# Minibinder mutations against an IS200/IS605 family transposase

The target is a bacterial IS200/IS605 family transposase.

Target sequence: MTTYTQILYHIVFGTQHHYGCLDLDRHDALCAYIAGILKNHNCIPYKLGGYTDHIHILASLHPSIPLSDLVKDIKLASSSWIKKDKVFPSFSGWQDGYGAFTCSWSVKSEVEEYIARQAEHHRRQSFRQEYMAFLQRAGVDFDDNRFDESFVDERESGR

Starting binder: SEEEERQKREMQARMEELAKRAGATDDEAEKIRINAEMARVMAEYQRRNPGANMAETYAELVELLSPYLSLEQIFVVFMGDGELQ

Co-folded model of the target and the binder:
């Protein structure tokens, strides 16, 4: 008869090579686009934000969609839209992979406020530092070398 | 389709008019009533157009409404079918 779920996730992923290509002037349009993708999948967006090199999403997932399929669709659809409409002229794509961390409903407002203040946070802290802290707090083991590879400057690798 | 595009333009025109009114008033009760009406407009559009690309629709609305409302105010509208009871 009735299924009750609260599948609340904080999802984080960055741009390819973490280039700062997401101009803050148009960042709100990107967040709205992603909220619409979530809505298309019957997910509930609560807060979206980020900085010039990454996105934060707080949303409840519908129980029928796998997390990996949702993130894949977000990346593919938003990338296509950015390129088609030239929303961010320097955008080359999203980085492979993402972080996703379950949240209790009791901390939802704290996470929303954190997402709302991304520009303040990143005046003095890089996305790399932020992401590493999230992985450590969540108890996620990671290889420092593989983690650092996700932050490789394209100019260093693009010969 | 022509019909889907016409309903989108109608929805956008109504949303912009409501946003202008919400941005022009200092009355919080009036802002709440206008937000509720904007949420009803969105809900009706989505109901009539279940195949609509809501990603494109939301992005267009953010750009259309941003002269009048903050992103936070706009997202309340995008989320807002449960607050009208």
């Amino acid at each position: 008869m009735t299924t009750y779920t609260q599948i609340l996730y904080h999802i984080v992923f960055g741009t390819q090579h973490h280039y700062g290509c997401l101009d803050l002037d148009r960042h709100d349009a990107l967040c709205a686009y992603i909220a619409g993708i979530l809505k298309n999948h019957n997910c509930i967006p609560y807060k979206l934000g980020g900085y010039t090199d990454h996105i934060h999403i707080l949303a409840s997932l519908h129980p029928s969609i796998p997390l990996s399929d949702l993130v894949k669709d977000i990346k593919l659809a938003s990338s296509s839209w950015i390129k088609k409409d030239k929303v961010f002229p320097s955008f080359s794509g999203w980085q492979d992979g993402y972080g996703a961390f379950t949240c209790s409903w009791s901390v939802k407002s704290e996470v929303e406020e954190y997402i709302a203040r991304q520009a303040e946070h990143h005046r003095r802290q890089s996305f790399r530092q932020e992401y590493m802290a999230f992985l450590q707090r969540a108890g996620v083991d990671f290889d420092d070398n593989r983690f650092d590879e996700s932050f490789v400057d394209e100019r260093e690798s693009g010969r | 389709s022509e019909e889907e595009e016409r309903q989108k333009r109608e929805m956008q025109a109504r949303m912009e008019e409501l946003a202008k009114r919400a941005g022009a008033t200092d009355d919080e009760a009036e802002k709440i009533r206008i937000n509720a009406e904007m949420a009803r407009v969105m809900a009706e559009y989505q109901r009539r157009n279940p195949g609509a690309n809501m990603a494109e629709t939301y992005a267009e609305l953010v750009e259309l409404l941003s002269p009048y409302l903050s992103l936070e105010q706009i997202f309340v509208v995008f989320m807002g079918d449960g607050e009208l009871q």

Every structure and every change in binding described here comes from computation, not from measurement.

## Trial 1: A55V

What happens when A55, in the binder's third helix, becomes valine?

Result: A large predicted loss, so the starting design remains the template. A55 sits against target Y33 and G36, whereas the valine variant cannot be placed reliably. Glycine lets a partner helix approach closely, probably leaving no room for a branched side chain.

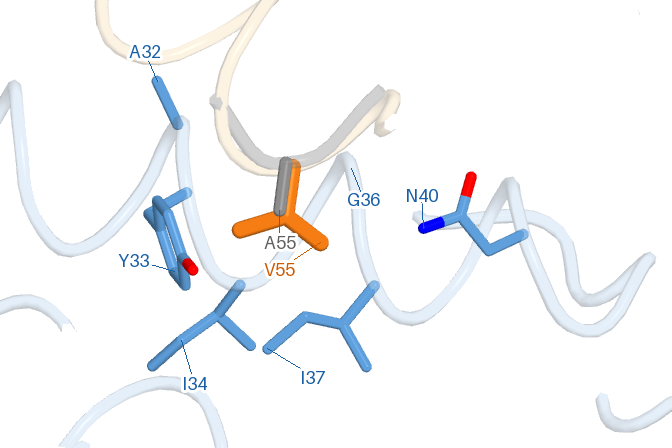
A55V overlaid on the template's pose near target Y33, G36 and I37, with the old side chain gray, the new one orange and target residues blue. In every panel, a dashed line is a polar contact in that particular model; a bond that most other predictions lack is treated as absent in the text.

## Trial 2: Y58R

How does arginine fare in place of binder Y58, on the same helix?

Result: Computed binding goes down sharply, and Y58 stays. The tyrosine lies along a target helix, touching A32, A35, G36 and K39. With arginine, no dependable complex emerges, perhaps because its charge suits neither this largely nonpolar patch nor the nearby lysine.

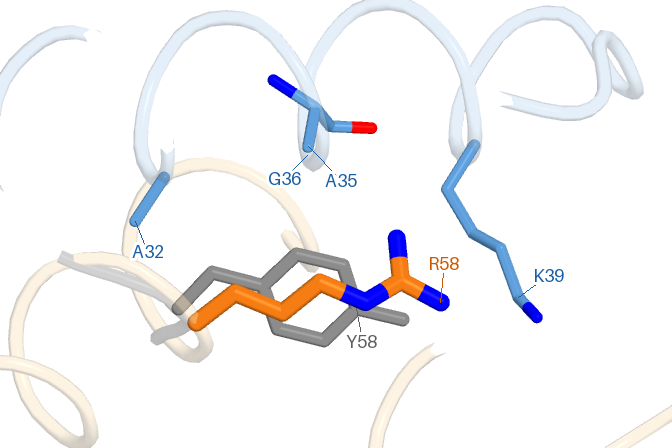
Y58R overlaid on the template's pose, with target A32, A35, G36 and K39.

## Trial 3: E63D

What follows from shortening E63, in binder helix 3, to aspartate?

Result: The mutation is predicted to be tolerated, with no clear change, and the template keeps E63. Both acids form a salt bridge with target R26, though aspartate loses the contact with A29. Elsewhere, binder V62 leaves target D28 and A32, while binder N53 and M54 reach target N40 and K39, respectively.

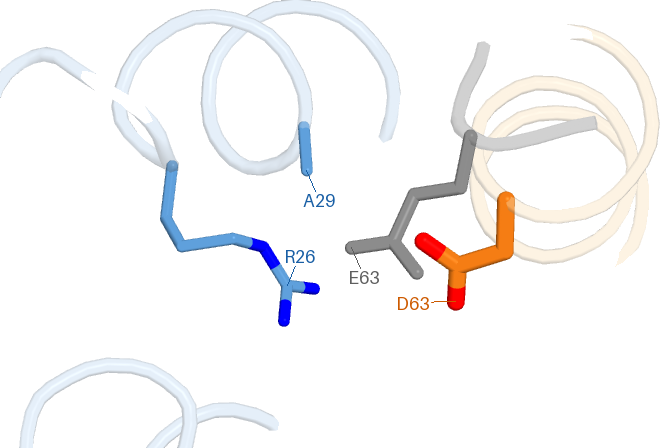
E63D with target R26 and A29.

## Trial 4: F75I

What does isoleucine do in place of F75, in binder helix 4?

Result: Predicted affinity increases greatly, and F75I enters the template. Phenylalanine touches target C31, A32, A35 and L48, while isoleucine rests on D28 and A32. The smaller side chain may let the helices settle together while remaining hydrophobic.

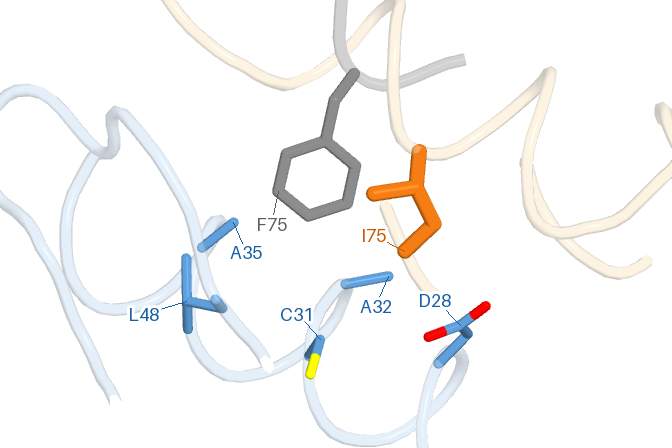
F75I with target D28, C31, A32, A35 and L48.

## Trial 5: Y58E

What if binder Y58 becomes glutamate?

Result: This is predicted to impair binding severely, and the template is unchanged. The ring that covers the target helix around G36 is gone, and the binder finds no convincing position. Since both charges fare badly, the likely cost is replacing an aromatic surface with a group that prefers water.

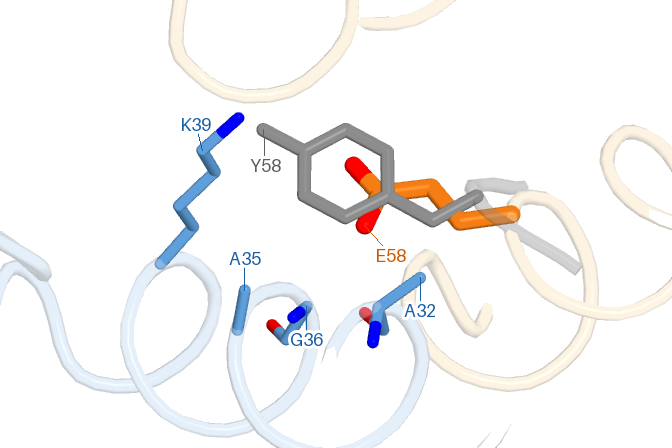
Y58E with target A32, A35, G36 and K39.

## Trial 6: N53D

How does the binder respond when its loop residue N53 becomes aspartate?

Result: A predicted gain, and N53D is carried forward alongside F75I. Asparagine hydrogen-bonds to target N40, whereas the similarly sized but charged aspartate only grazes target Y33. These contacts do not explain the improvement.

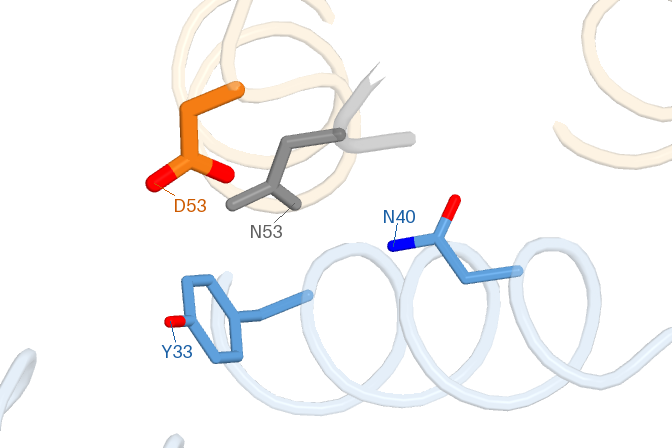
N53D with target Y33 and N40.

## Trial 7: Y58R

What does arginine at binder position 58 do with F75I and N53D present?

Result: It is predicted to be highly damaging, and tyrosine is retained. In this template, Y58 contacts target A32, G36 and K39 and also hydrogen-bonds to K39. The arginine variant again lacks a reliable placement, suggesting that the mismatch is local.

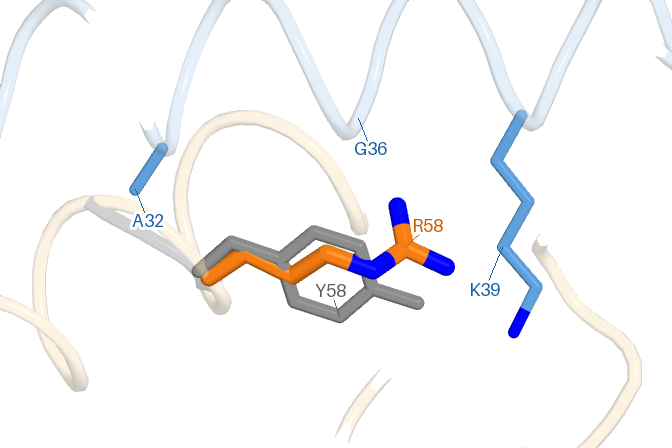
Y58R overlaid on the template's pose, with target A32, G36 and K39.

## Trial 8: Y58F

What happens when binder Y58 loses its hydroxyl to become phenylalanine?

Result: Computed binding holds about level, so the template keeps Y58. Phenylalanine gives up the hydrogen bond to target K39 but lies against A32, A35, G36 and K39. Set beside the charged replacements, this suggests that the ring matters more than the hydroxyl.

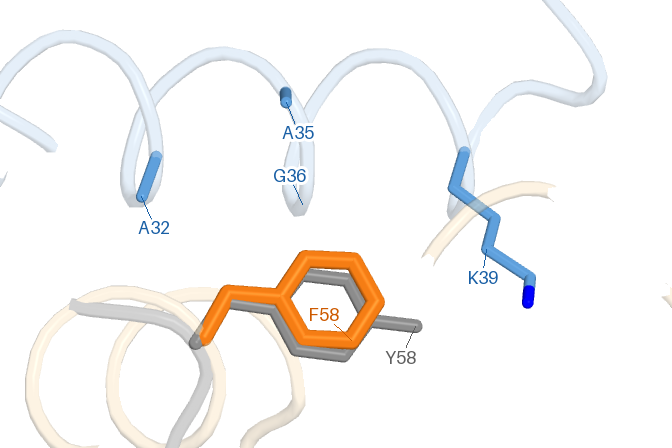
Y58F with target A32, A35, G36 and K39.

## Trial 9: F78L

How does leucine compare with F78, in binder helix 4?

Result: Predicted affinity decreases, and the mutation is dropped. F78 makes a backbone hydrogen bond to target K39, while leucine has no lasting contact with the target. Binder Y58 also loses its hydrogen bond to K39, and binder E56 and A59 part from target W81 and A29, respectively, so the effect may be indirect.

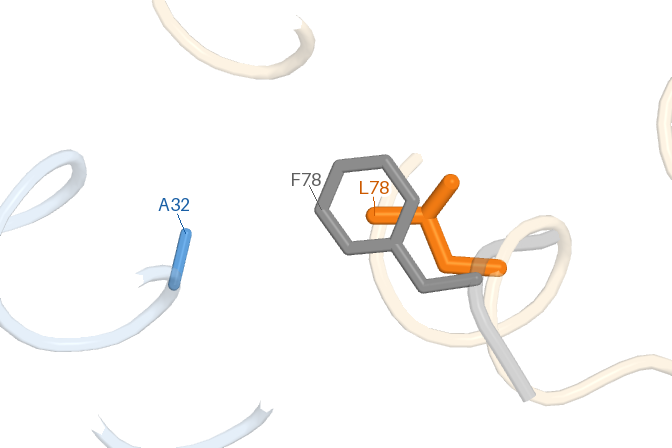
F78L with target A32.

## Trial 10: E56Q

What comes of neutralizing E56, in binder helix 3, with glutamine?

Result: Computed binding goes down, leaving the template as it is. E56 leans on target W81 and forms a salt bridge with K84, although it lies near the like-charged D85. Glutamine merely brushes target Y33. Removing the repulsion apparently does not repay the lost pairing and packing.

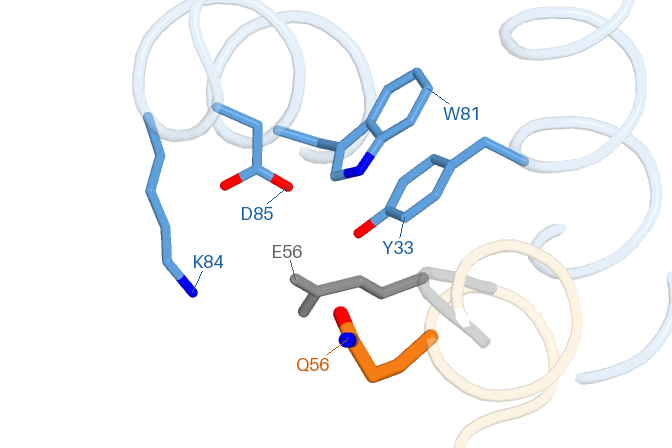
E56Q with target Y33, W81, K84 and D85.

## Trial 11: F78A

What if binder F78 is trimmed to alanine?

Result: Predicted affinity is essentially unchanged, and F78 stays. Alanine makes no persistent target contact, but binder M79 takes over the backbone hydrogen bond to target K39. That may offset what binder E56 loses at target W81 and K84, and the loss of binder Y58's hydrogen bond. The ring at position 78 appears dispensable.

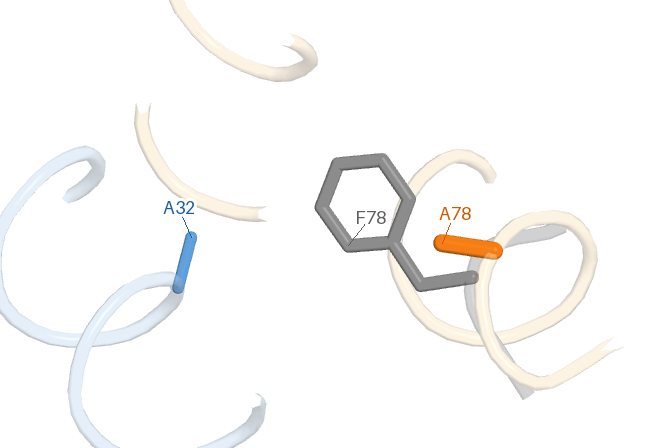
F78A with target A32.

## Trial 12: L71F

What is the effect of enlarging L71, in binder helix 4, to phenylalanine?

Result: The predicted loss is large, and leucine is kept. Both side chains touch target D28 and C31. Farther away, binder E56 separates from target W81 and K84 and binder Y58 loses its hydrogen bond, while binder M79 reaches target Y46. The bulkier ring may disturb how the whole binder sits.

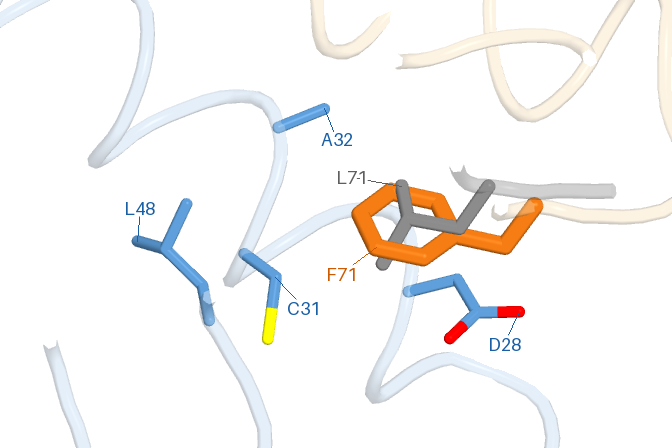
L71F with target D28, C31, A32 and L48.

## Trial 13: F78Q

How does polar glutamine fare in place of binder F78?

Result: It is predicted to impair binding greatly and is not adopted. The backbone hydrogen bond to target K39 survives, while binder E56 loses its salt bridge with target K84. The tolerated F78A loses that bridge too, so the contacts leave this drop unexplained.

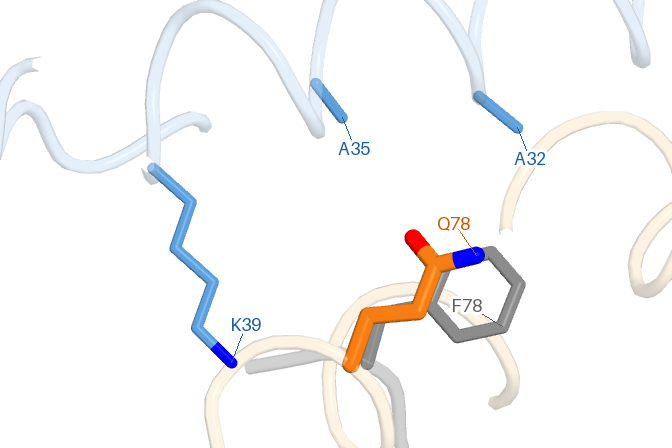
F78Q with target A32, A35 and K39.

## Trial 14: M79G

What happens when M79, in binder helix 4, becomes glycine?

Result: Computed binding falls steeply, so M79 remains. Methionine nestles against target K39 and P45, whereas glycine only skims K39, I44 and P45. Binder I75 now reaches P45, but contacts along binder helix 3 are lost. Both the missing hydrophobic side chain and glycine's tendency to loosen helices could contribute.

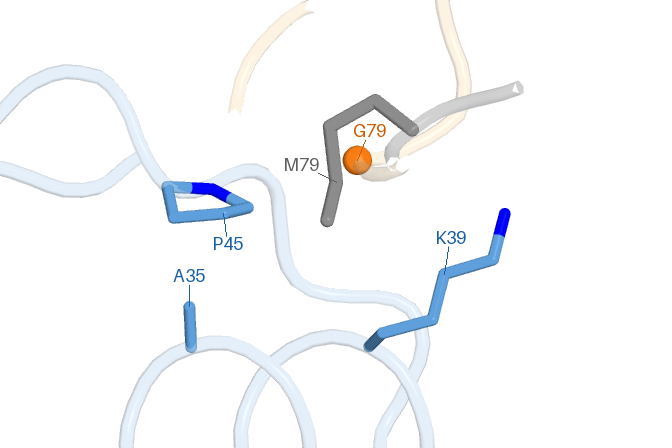
M79G with target A35, K39 and P45.

## Trial 15: E56K

What follows from reversing the charge of binder E56 with lysine?

Result: The mutation is predicted to improve binding and joins the template. Lysine keeps the packing against target W81 and forms a salt bridge with D85 in place of glutamate's with K84. It plausibly turns a repulsive neighbor into a partner, which neutral glutamine cannot do through charge.

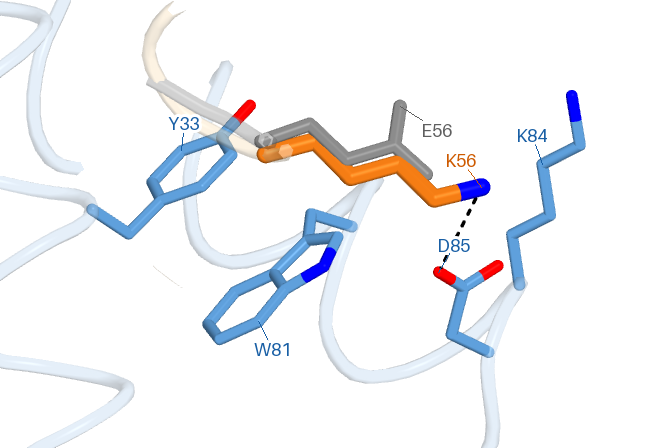
E56K with target Y33, W81, K84 and D85.

## Trial 16: I75V

How does the smaller valine compare with binder I75?

Result: There is no clear predicted gain or loss, and I75 stays. Isoleucine touches target A35 in this template, while valine meets D28 and A32 in a shifted pose. Binder K56 loses target W81 and D85, but binder Q46 and D53 gain hydrogen bonds to the target's K39 backbone and N40, respectively. These exchanges may roughly cancel.

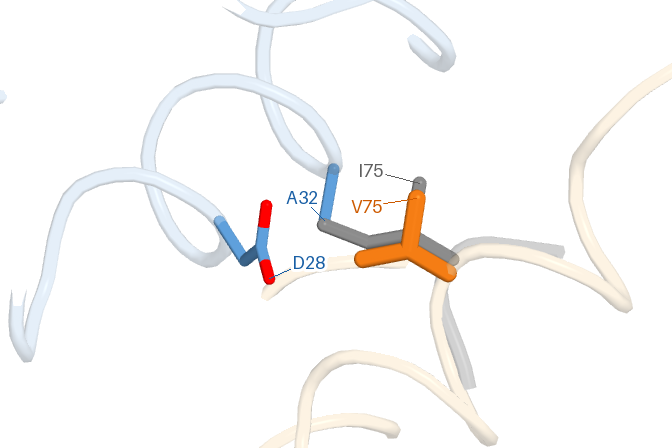
I75V with target D28 and A32, the old binder overlaid on the new pose.

## Trial 17: A55K

What does lysine do in place of binder A55?

Result: Predicted affinity decreases sharply, and alanine is retained. A55 fits against target Y33, G36 and I37, whereas the lysine variant has no trustworthy bound arrangement. As with valine, crowding is the likely cause, here perhaps compounded by burying a charge.

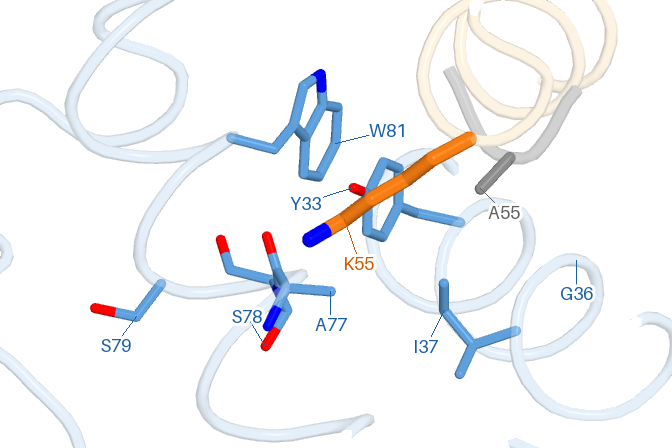
A55K overlaid on the template's pose, with target Y33, G36, I37 and W81.

## The resulting design and what the target wants

The best design overall carries N53D, E56K and F75I, and its predicted binding is far better than that of the starting binder.

Final sequence: SEEEERQKREMQARMEELAKRAGATDDEAEKIRINAEMARVMAEYQRRNPGADMAKTYAELVELLSPYLSLEQIIVVFMGDGELQ

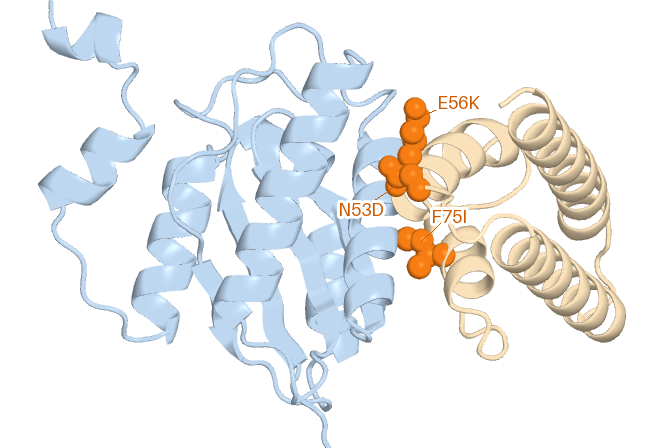
The whole final complex, with the target pale blue, the binder pale orange and side chains that differ from the start as orange spheres.

Binder helices 3 and 4 carry the confidently modelled interface. On helix 3, the predictions favor a tiny alanine at position 55, against target Y33, G36 and I37, and an aromatic ring at 58, across target A32, G36 and K39. They prefer lysine at 56, beside target W81 and D85, and accept either acid at 63, opposite target R26. Binder A59 and V62 add packing, though neither is varied here. In the preceding loop, aspartate is favored over asparagine at 53, for unclear reasons.

On helix 4, the predictions favor medium-sized hydrophobic side chains: leucine at 71 against target D28 and C31, isoleucine or valine at 75, and methionine at 79 against target A35, K39 and P45. Binder E72, also untested, pairs with target K47. Position 78 accepts phenylalanine or alanine and follows no simple size rule.

The predictions argue against larger residues at binder position 55, charge at 58, glutamine at 56, phenylalanine at 71 or 75, leucine or glutamine at 78, and glycine at 79.